Mutations in an antibody Fv modelled against a DUF1659 domain-containing protein

The target was a DUF1659 domain-containing protein from Limosilactobacillus: MVRQFKSGKIQLTMVSEAHPKGIKRTFNNVIADVEEEQITTLGHAIEALSGEQFSGANIINNDQVTFA

The starting Fv, with its heavy chain (HC) and light chain (LC) each numbered sequentially, was: VH: QVQLVQSGAEVKKPGASVKVSCKASGYTFTDYIMHWVRQAPGQGLEWMGTIEAGNGVTNYAQKFQGRVSMTRDTSTSTVYMELSSLRYEDTAVYYCARQMNILIAPRLSAEIDALDYWGQGTLVTVSS VL: QSVLTQPASVSGSPGQSITISCTGTSSEIEDLAFVSWYQQHPGKAPKLMIYEDNKRPSGVSSRFSGSKSGNTASLTISGLQAEDEADYYCFSKLDDTTYVFGGGTKLTVL

All structures and binding effects described here were predicted by computation, not measured.

The first variant was HC E111D/LC D53S. HC Glu111, in CDR-H3, formed a salt bridge with target Lys9, paired backbones with Thr26 and hydrogen-bonded to Asn28, while LC Asp53, in CDR-L2, grazed target His19. The variant was less likely to bind, by the model, and the starting Fv remained the working design. No reliable pose emerged. The shorter aspartate may have reached Lys9 poorly, but the two mutations could not be judged separately.

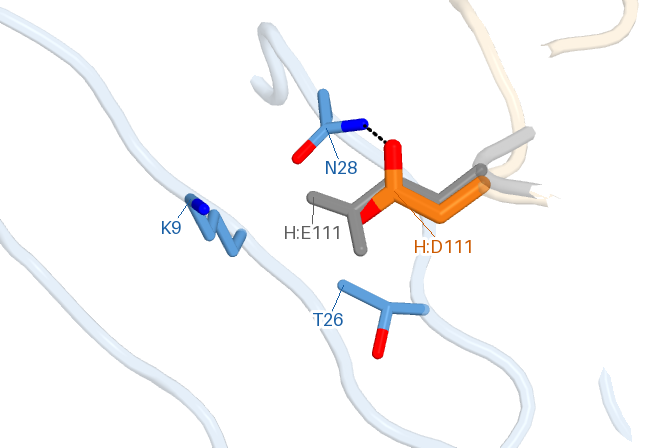
HC E111D is shown with the old side chain in gray, the new one in orange, and target Lys9, Thr26 and Asn28 in blue. Dashes in these pictures mark polar contacts in a single prediction; only those that persist from model to model count as bonds in the text.

LC D31Y replaced a CDR-L1 aspartate that lay against target Pro20 and Lys21 and hydrogen-bonded to the Lys21 backbone. Predicted binding was about the same, and the mutation was not kept. Tyrosine retained only the Pro20 contact, while HC Asp31 gained a hydrogen bond to target Asn29, perhaps offsetting the loss.

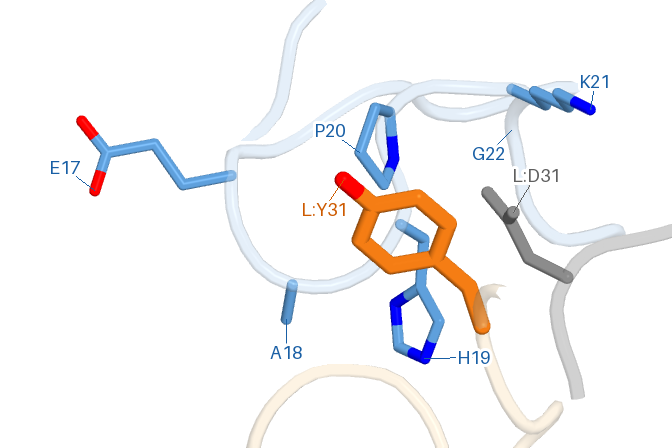
LC D31Y is shown beside target Glu17 through Gly22.

HC R107N changed a CDR-H3 arginine whose backbone hydrogen-bonded to target Asn29. It was predicted to be harmless but was not adopted. Asparagine only brushed target Asn28 and Asn29, and LC Asp31 lost its bond to the target Lys21 backbone, suggesting that neither bond was essential.

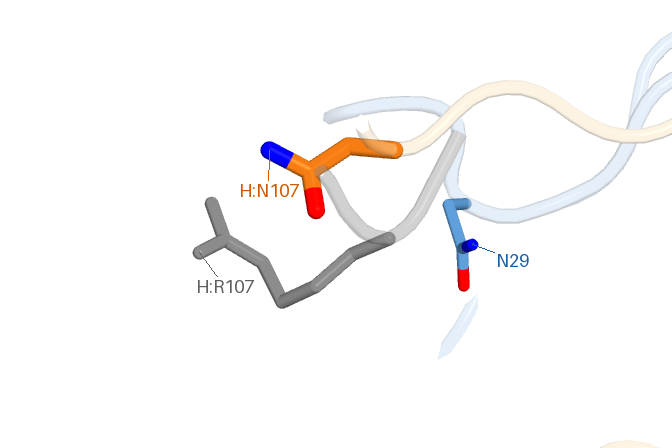
HC R107N is shown with target Asn29.

LC F34W enlarged a CDR-L1 ring that rested on target His19, Ile23 and Arg25. This variant was predicted to bind more tightly and became the working design. Tryptophan preserved those contacts and added a hydrogen bond to the target Lys24 backbone, although LC Asp31 let go of target Pro20 and Lys21. The indole NH, a donor that phenylalanine lacks, probably accounted for the gain.

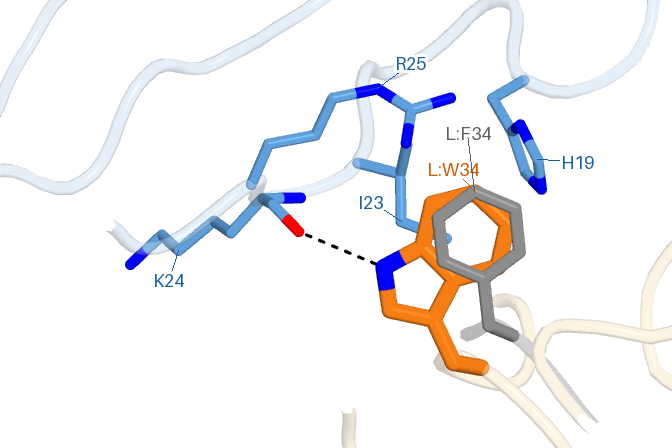
LC F34W is shown with target His19, Ile23, Lys24 and Arg25.

HC V57T placed a hydroxyl in CDR-H2, where valine had scarcely reached target Asn62. The model indicated little change in binding, so valine stayed. Threonine hydrogen-bonded to Asn62, but that bond may merely have replaced bonds to water.

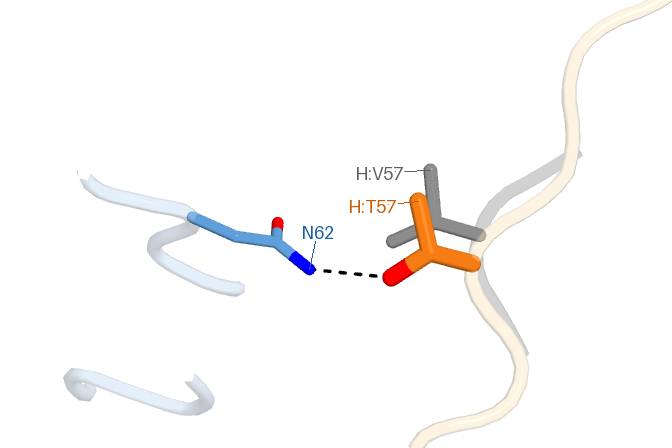
HC V57T is shown with target Asn62.

HC S109N altered a CDR-H3 serine that paired backbones with target Asn28. The mutation was predicted to be helpful and was carried forward. Asparagine made the same backbone hydrogen bond, so the contacts did not explain the improvement.

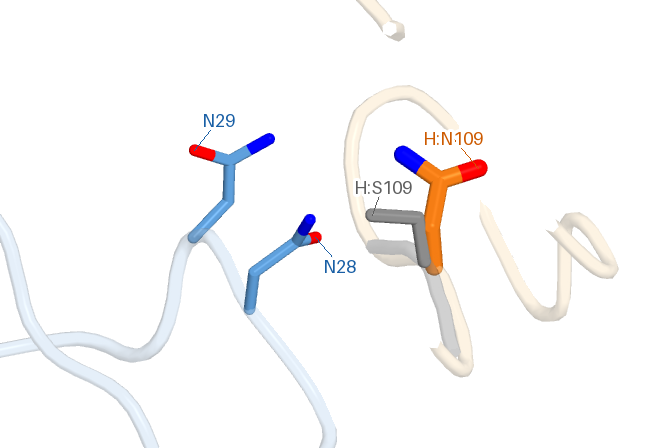
HC S109N is shown with target Asn28 and Asn29.

HC A110L lengthened the neighbouring CDR-H3 side chain, which sat against target Phe27. It was predicted to be neutral and was set aside. Leucine touched both Phe27 and target Arg25, and the HC Asn55 backbone gained a hydrogen bond to target Lys6. Extra nonpolar contact here apparently offered little.

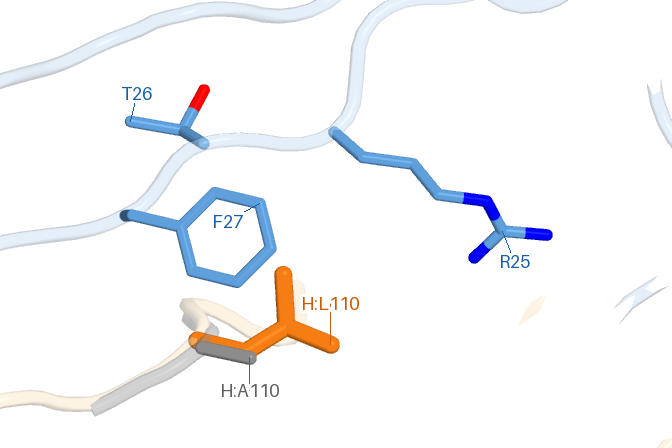
HC A110L is shown with target Arg25, Thr26 and Phe27.

LC W34F restored phenylalanine where tryptophan contacted target His19, Ile23 and Arg25 and bonded to the Lys24 backbone. The revertant was predicted to bind more weakly, and tryptophan was retained. The ring contacts survived, but the hydrogen bond did not. A close approach between the like charges of LC Lys55 and target Arg25 also disappeared without rescuing the variant, which supported a role for the indole bond.

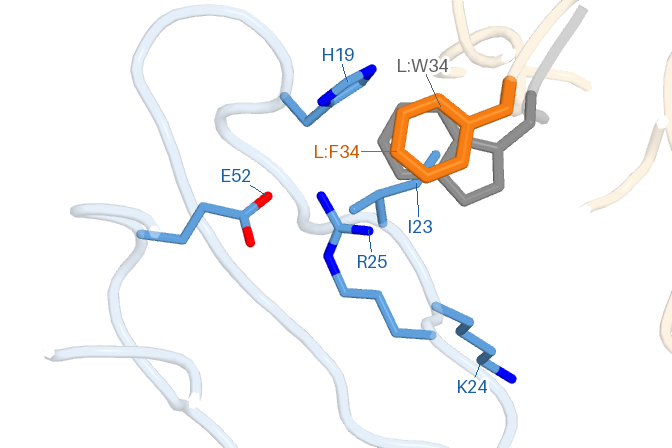
LC W34F is shown with target His19, Ile23, Lys24, Arg25 and Glu52.

HC N55W put a large aromatic group into CDR-H2, where asparagine only skimmed target Ser7 in the working design. It was predicted to be harmful and was dropped. Tryptophan leaned on target Lys6 instead. Its bulk may have suited this polar spot poorly, though the contacts gave no clear cause.

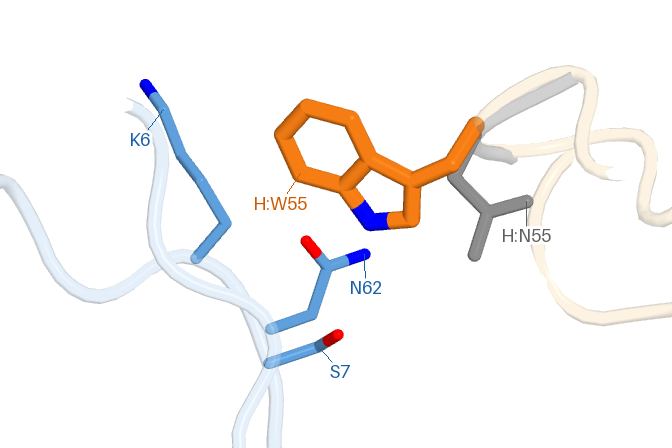
HC N55W is shown with target Lys6, Ser7 and Asn62, with the previous binder overlaid on the new pose.

HC L108F/LC D53S replaced a CDR-H3 leucine in marginal contact with target Asn28 and Val30, and an aspartate that by now hydrogen-bonded to target His19. By the model, the pair made binding less likely, and neither mutation was kept. HC Phe108 settled against target Phe27 and Val30, while HC Val57 met target Asn62 and LC Asp31 met target Lys21. However, LC Ser53 made no lasting contact, LC Lys68 lost its hydrogen bond to His19, and LC Glu52 lost its salt bridge to target Arg25. These polar losses plausibly outweighed the added packing, although neither mutation was tested alone.

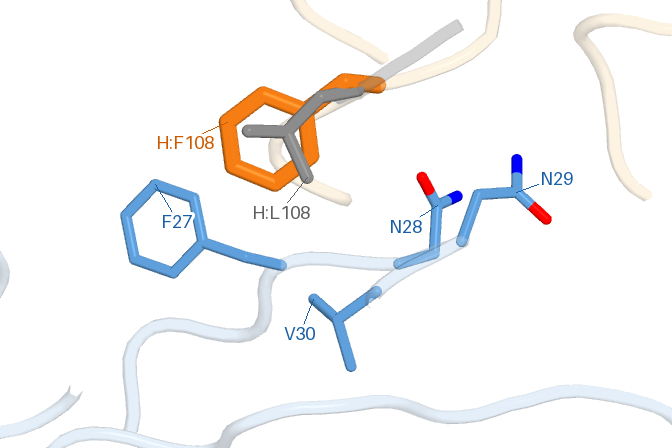
HC L108F is shown with target Phe27 through Val30.

LC E52Y exchanged the CDR-L2 glutamate that paired with target Arg25 for an uncharged ring. Weaker binding was predicted, and the working design stood. Tyrosine lay against target Leu49 in a shifted pose. New HC contacts gathered around target Asn29, but HC Glu52, Ile104 and Asn109 lost their respective interactions with target Lys9, Phe27 and Asn28. The Arg25 salt bridge therefore seemed to help position the whole Fv.

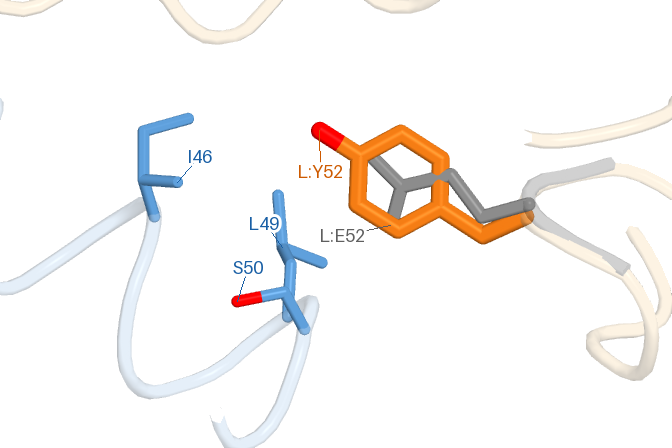
LC E52Y is shown with target Ile46, Leu49 and Ser50, with the previous binder overlaid on the new pose.

HC A110E introduced an acid in place of the alanine resting on target Phe27. Tighter binding was predicted, and the mutation joined the working design. Glutamate lay along target Arg25 and Phe27 and formed a salt bridge with the arginine. Because leucine had reached the same residues without benefit, the charge was the likely source of the gain.

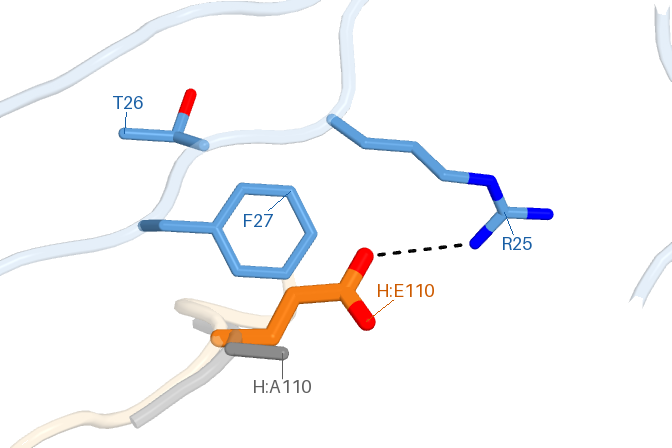
HC A110E is shown with target Arg25, Thr26 and Phe27.

HC D31E extended a CDR-H1 aspartate on the fringe of target Asn28 and Asn29. The variant was about as likely to bind, by the model, and was not pursued. Glutamate only grazed Asn28, so the extra length seemed to find no useful partner.

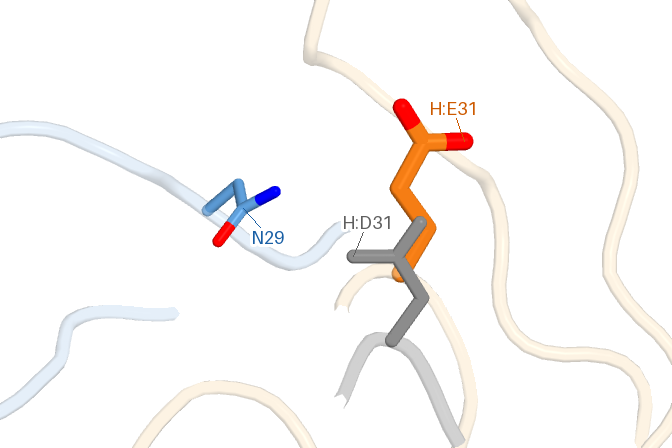
HC D31E is shown with target Asn29.

LC L32S substituted a small polar residue for a CDR-L1 leucine that lightly touched target Ile23. It was predicted to be harmless, though leucine was retained. Serine made only glancing contact with target Gly22 and Ile23, consistent with a peripheral position.

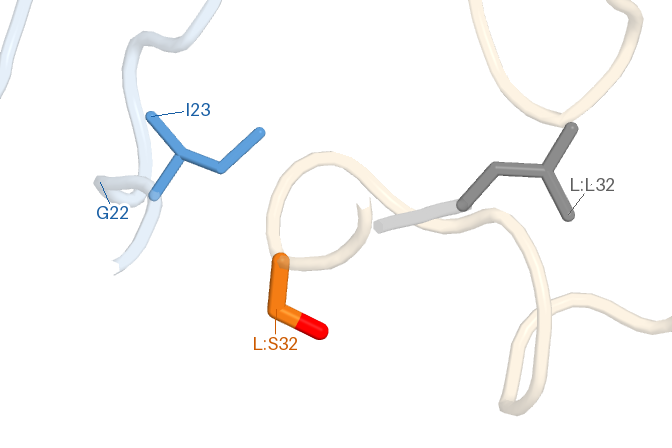
LC L32S is shown with target Gly22 and Ile23, with the previous binder overlaid on the new pose.

HC L108M/LC A33S changed a leucine loosely touching target Phe27, Asn28 and Val30, and a CDR-L1 alanine just reaching target Ile23. This variant was more likely to bind, by the model, and became the working design. Methionine fitted against Phe27, whereas serine stayed at the edge of Ile23. The flexible methionine may have followed the ring better than branched leucine, but a contribution from the serine could not be excluded.

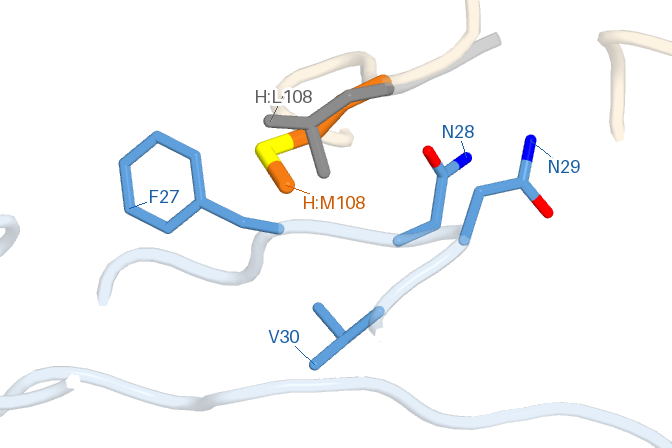
HC L108M is shown with target Phe27 through Val30.

HC D31P placed proline in CDR-H1, where aspartate made only faint contact with target Asn28. The variant was predicted to bind far more weakly and was rejected. Proline likewise brushed Asn28, but the pose moved, breaking the LC Lys68 hydrogen bond to target His19 and the LC Asp96 salt bridge to target Lys24. Since glutamate had been tolerated, proline's constrained backbone and missing amide hydrogen may have distorted the loop.

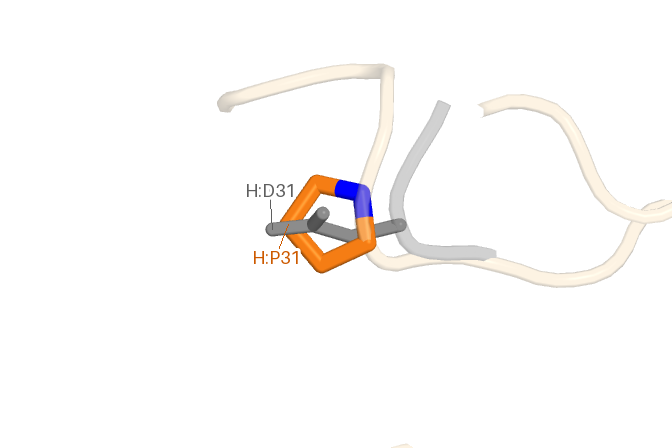
HC D31P is shown with no target residue near enough to be drawn.

The best design overall carried HC L108M/S109N/A110E and LC A33S/F34W. By the model, it was far more likely to bind than the starting Fv, and its interface was predicted with confidence. Its sequence was: VH: QVQLVQSGAEVKKPGASVKVSCKASGYTFTDYIMHWVRQAPGQGLEWMGTIEAGNGVTNYAQKFQGRVSMTRDTSTSTVYMELSSLRYEDTAVYYCARQMNILIAPRMNEEIDALDYWGQGTLVTVSS VL: QSVLTQPASVSGSPGQSITISCTGTSSEIEDLSWVSWYQQHPGKAPKLMIYEDNKRPSGVSSRFSGSKSGNTASLTISGLQAEDEADYYCFSKLDDTTYVFGGGTKLTVL

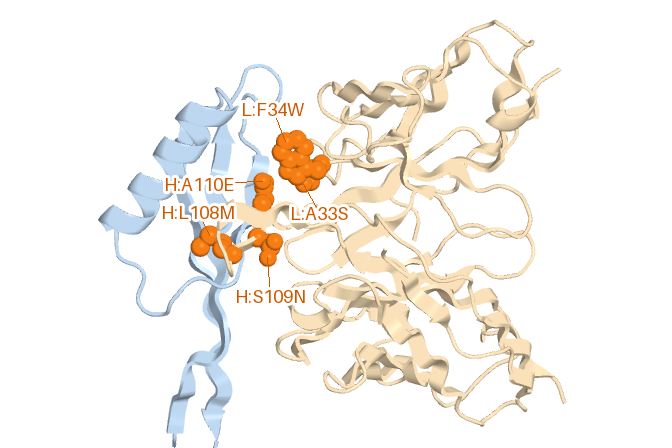
The final complex is shown with the target in pale blue, the binder in pale orange and the mutated side chains as orange spheres.

Taken together, the predictions favored a CDR-H3 running along the target strand from Arg25 to Asn28, with backbone pairing through HC Asn109 and Glu111 and nonpolar contact from HC Ile104 and Met108 to target Phe27. They also favored acids facing the target's basic residues: HC Glu110 and LC Glu52 at Arg25, where single mutations gave the clearest evidence, along with HC Glu52 and Glu111 at Lys9 and LC Asp96 at Lys24. At LC position 34, the preferred side chain was an aromatic ring able to donate a hydrogen bond, while polar LC Asp53 and Lys68 held target His19.

The predictions argued against proline at HC position 31, tryptophan at HC position 55 and tyrosine in place of LC Glu52. Both variants containing LC D53S also fared worse, though each carried a second mutation. Added packing or a new hydrogen bond did not guarantee a gain, and the model favored changes that left the existing salt bridges and pose intact.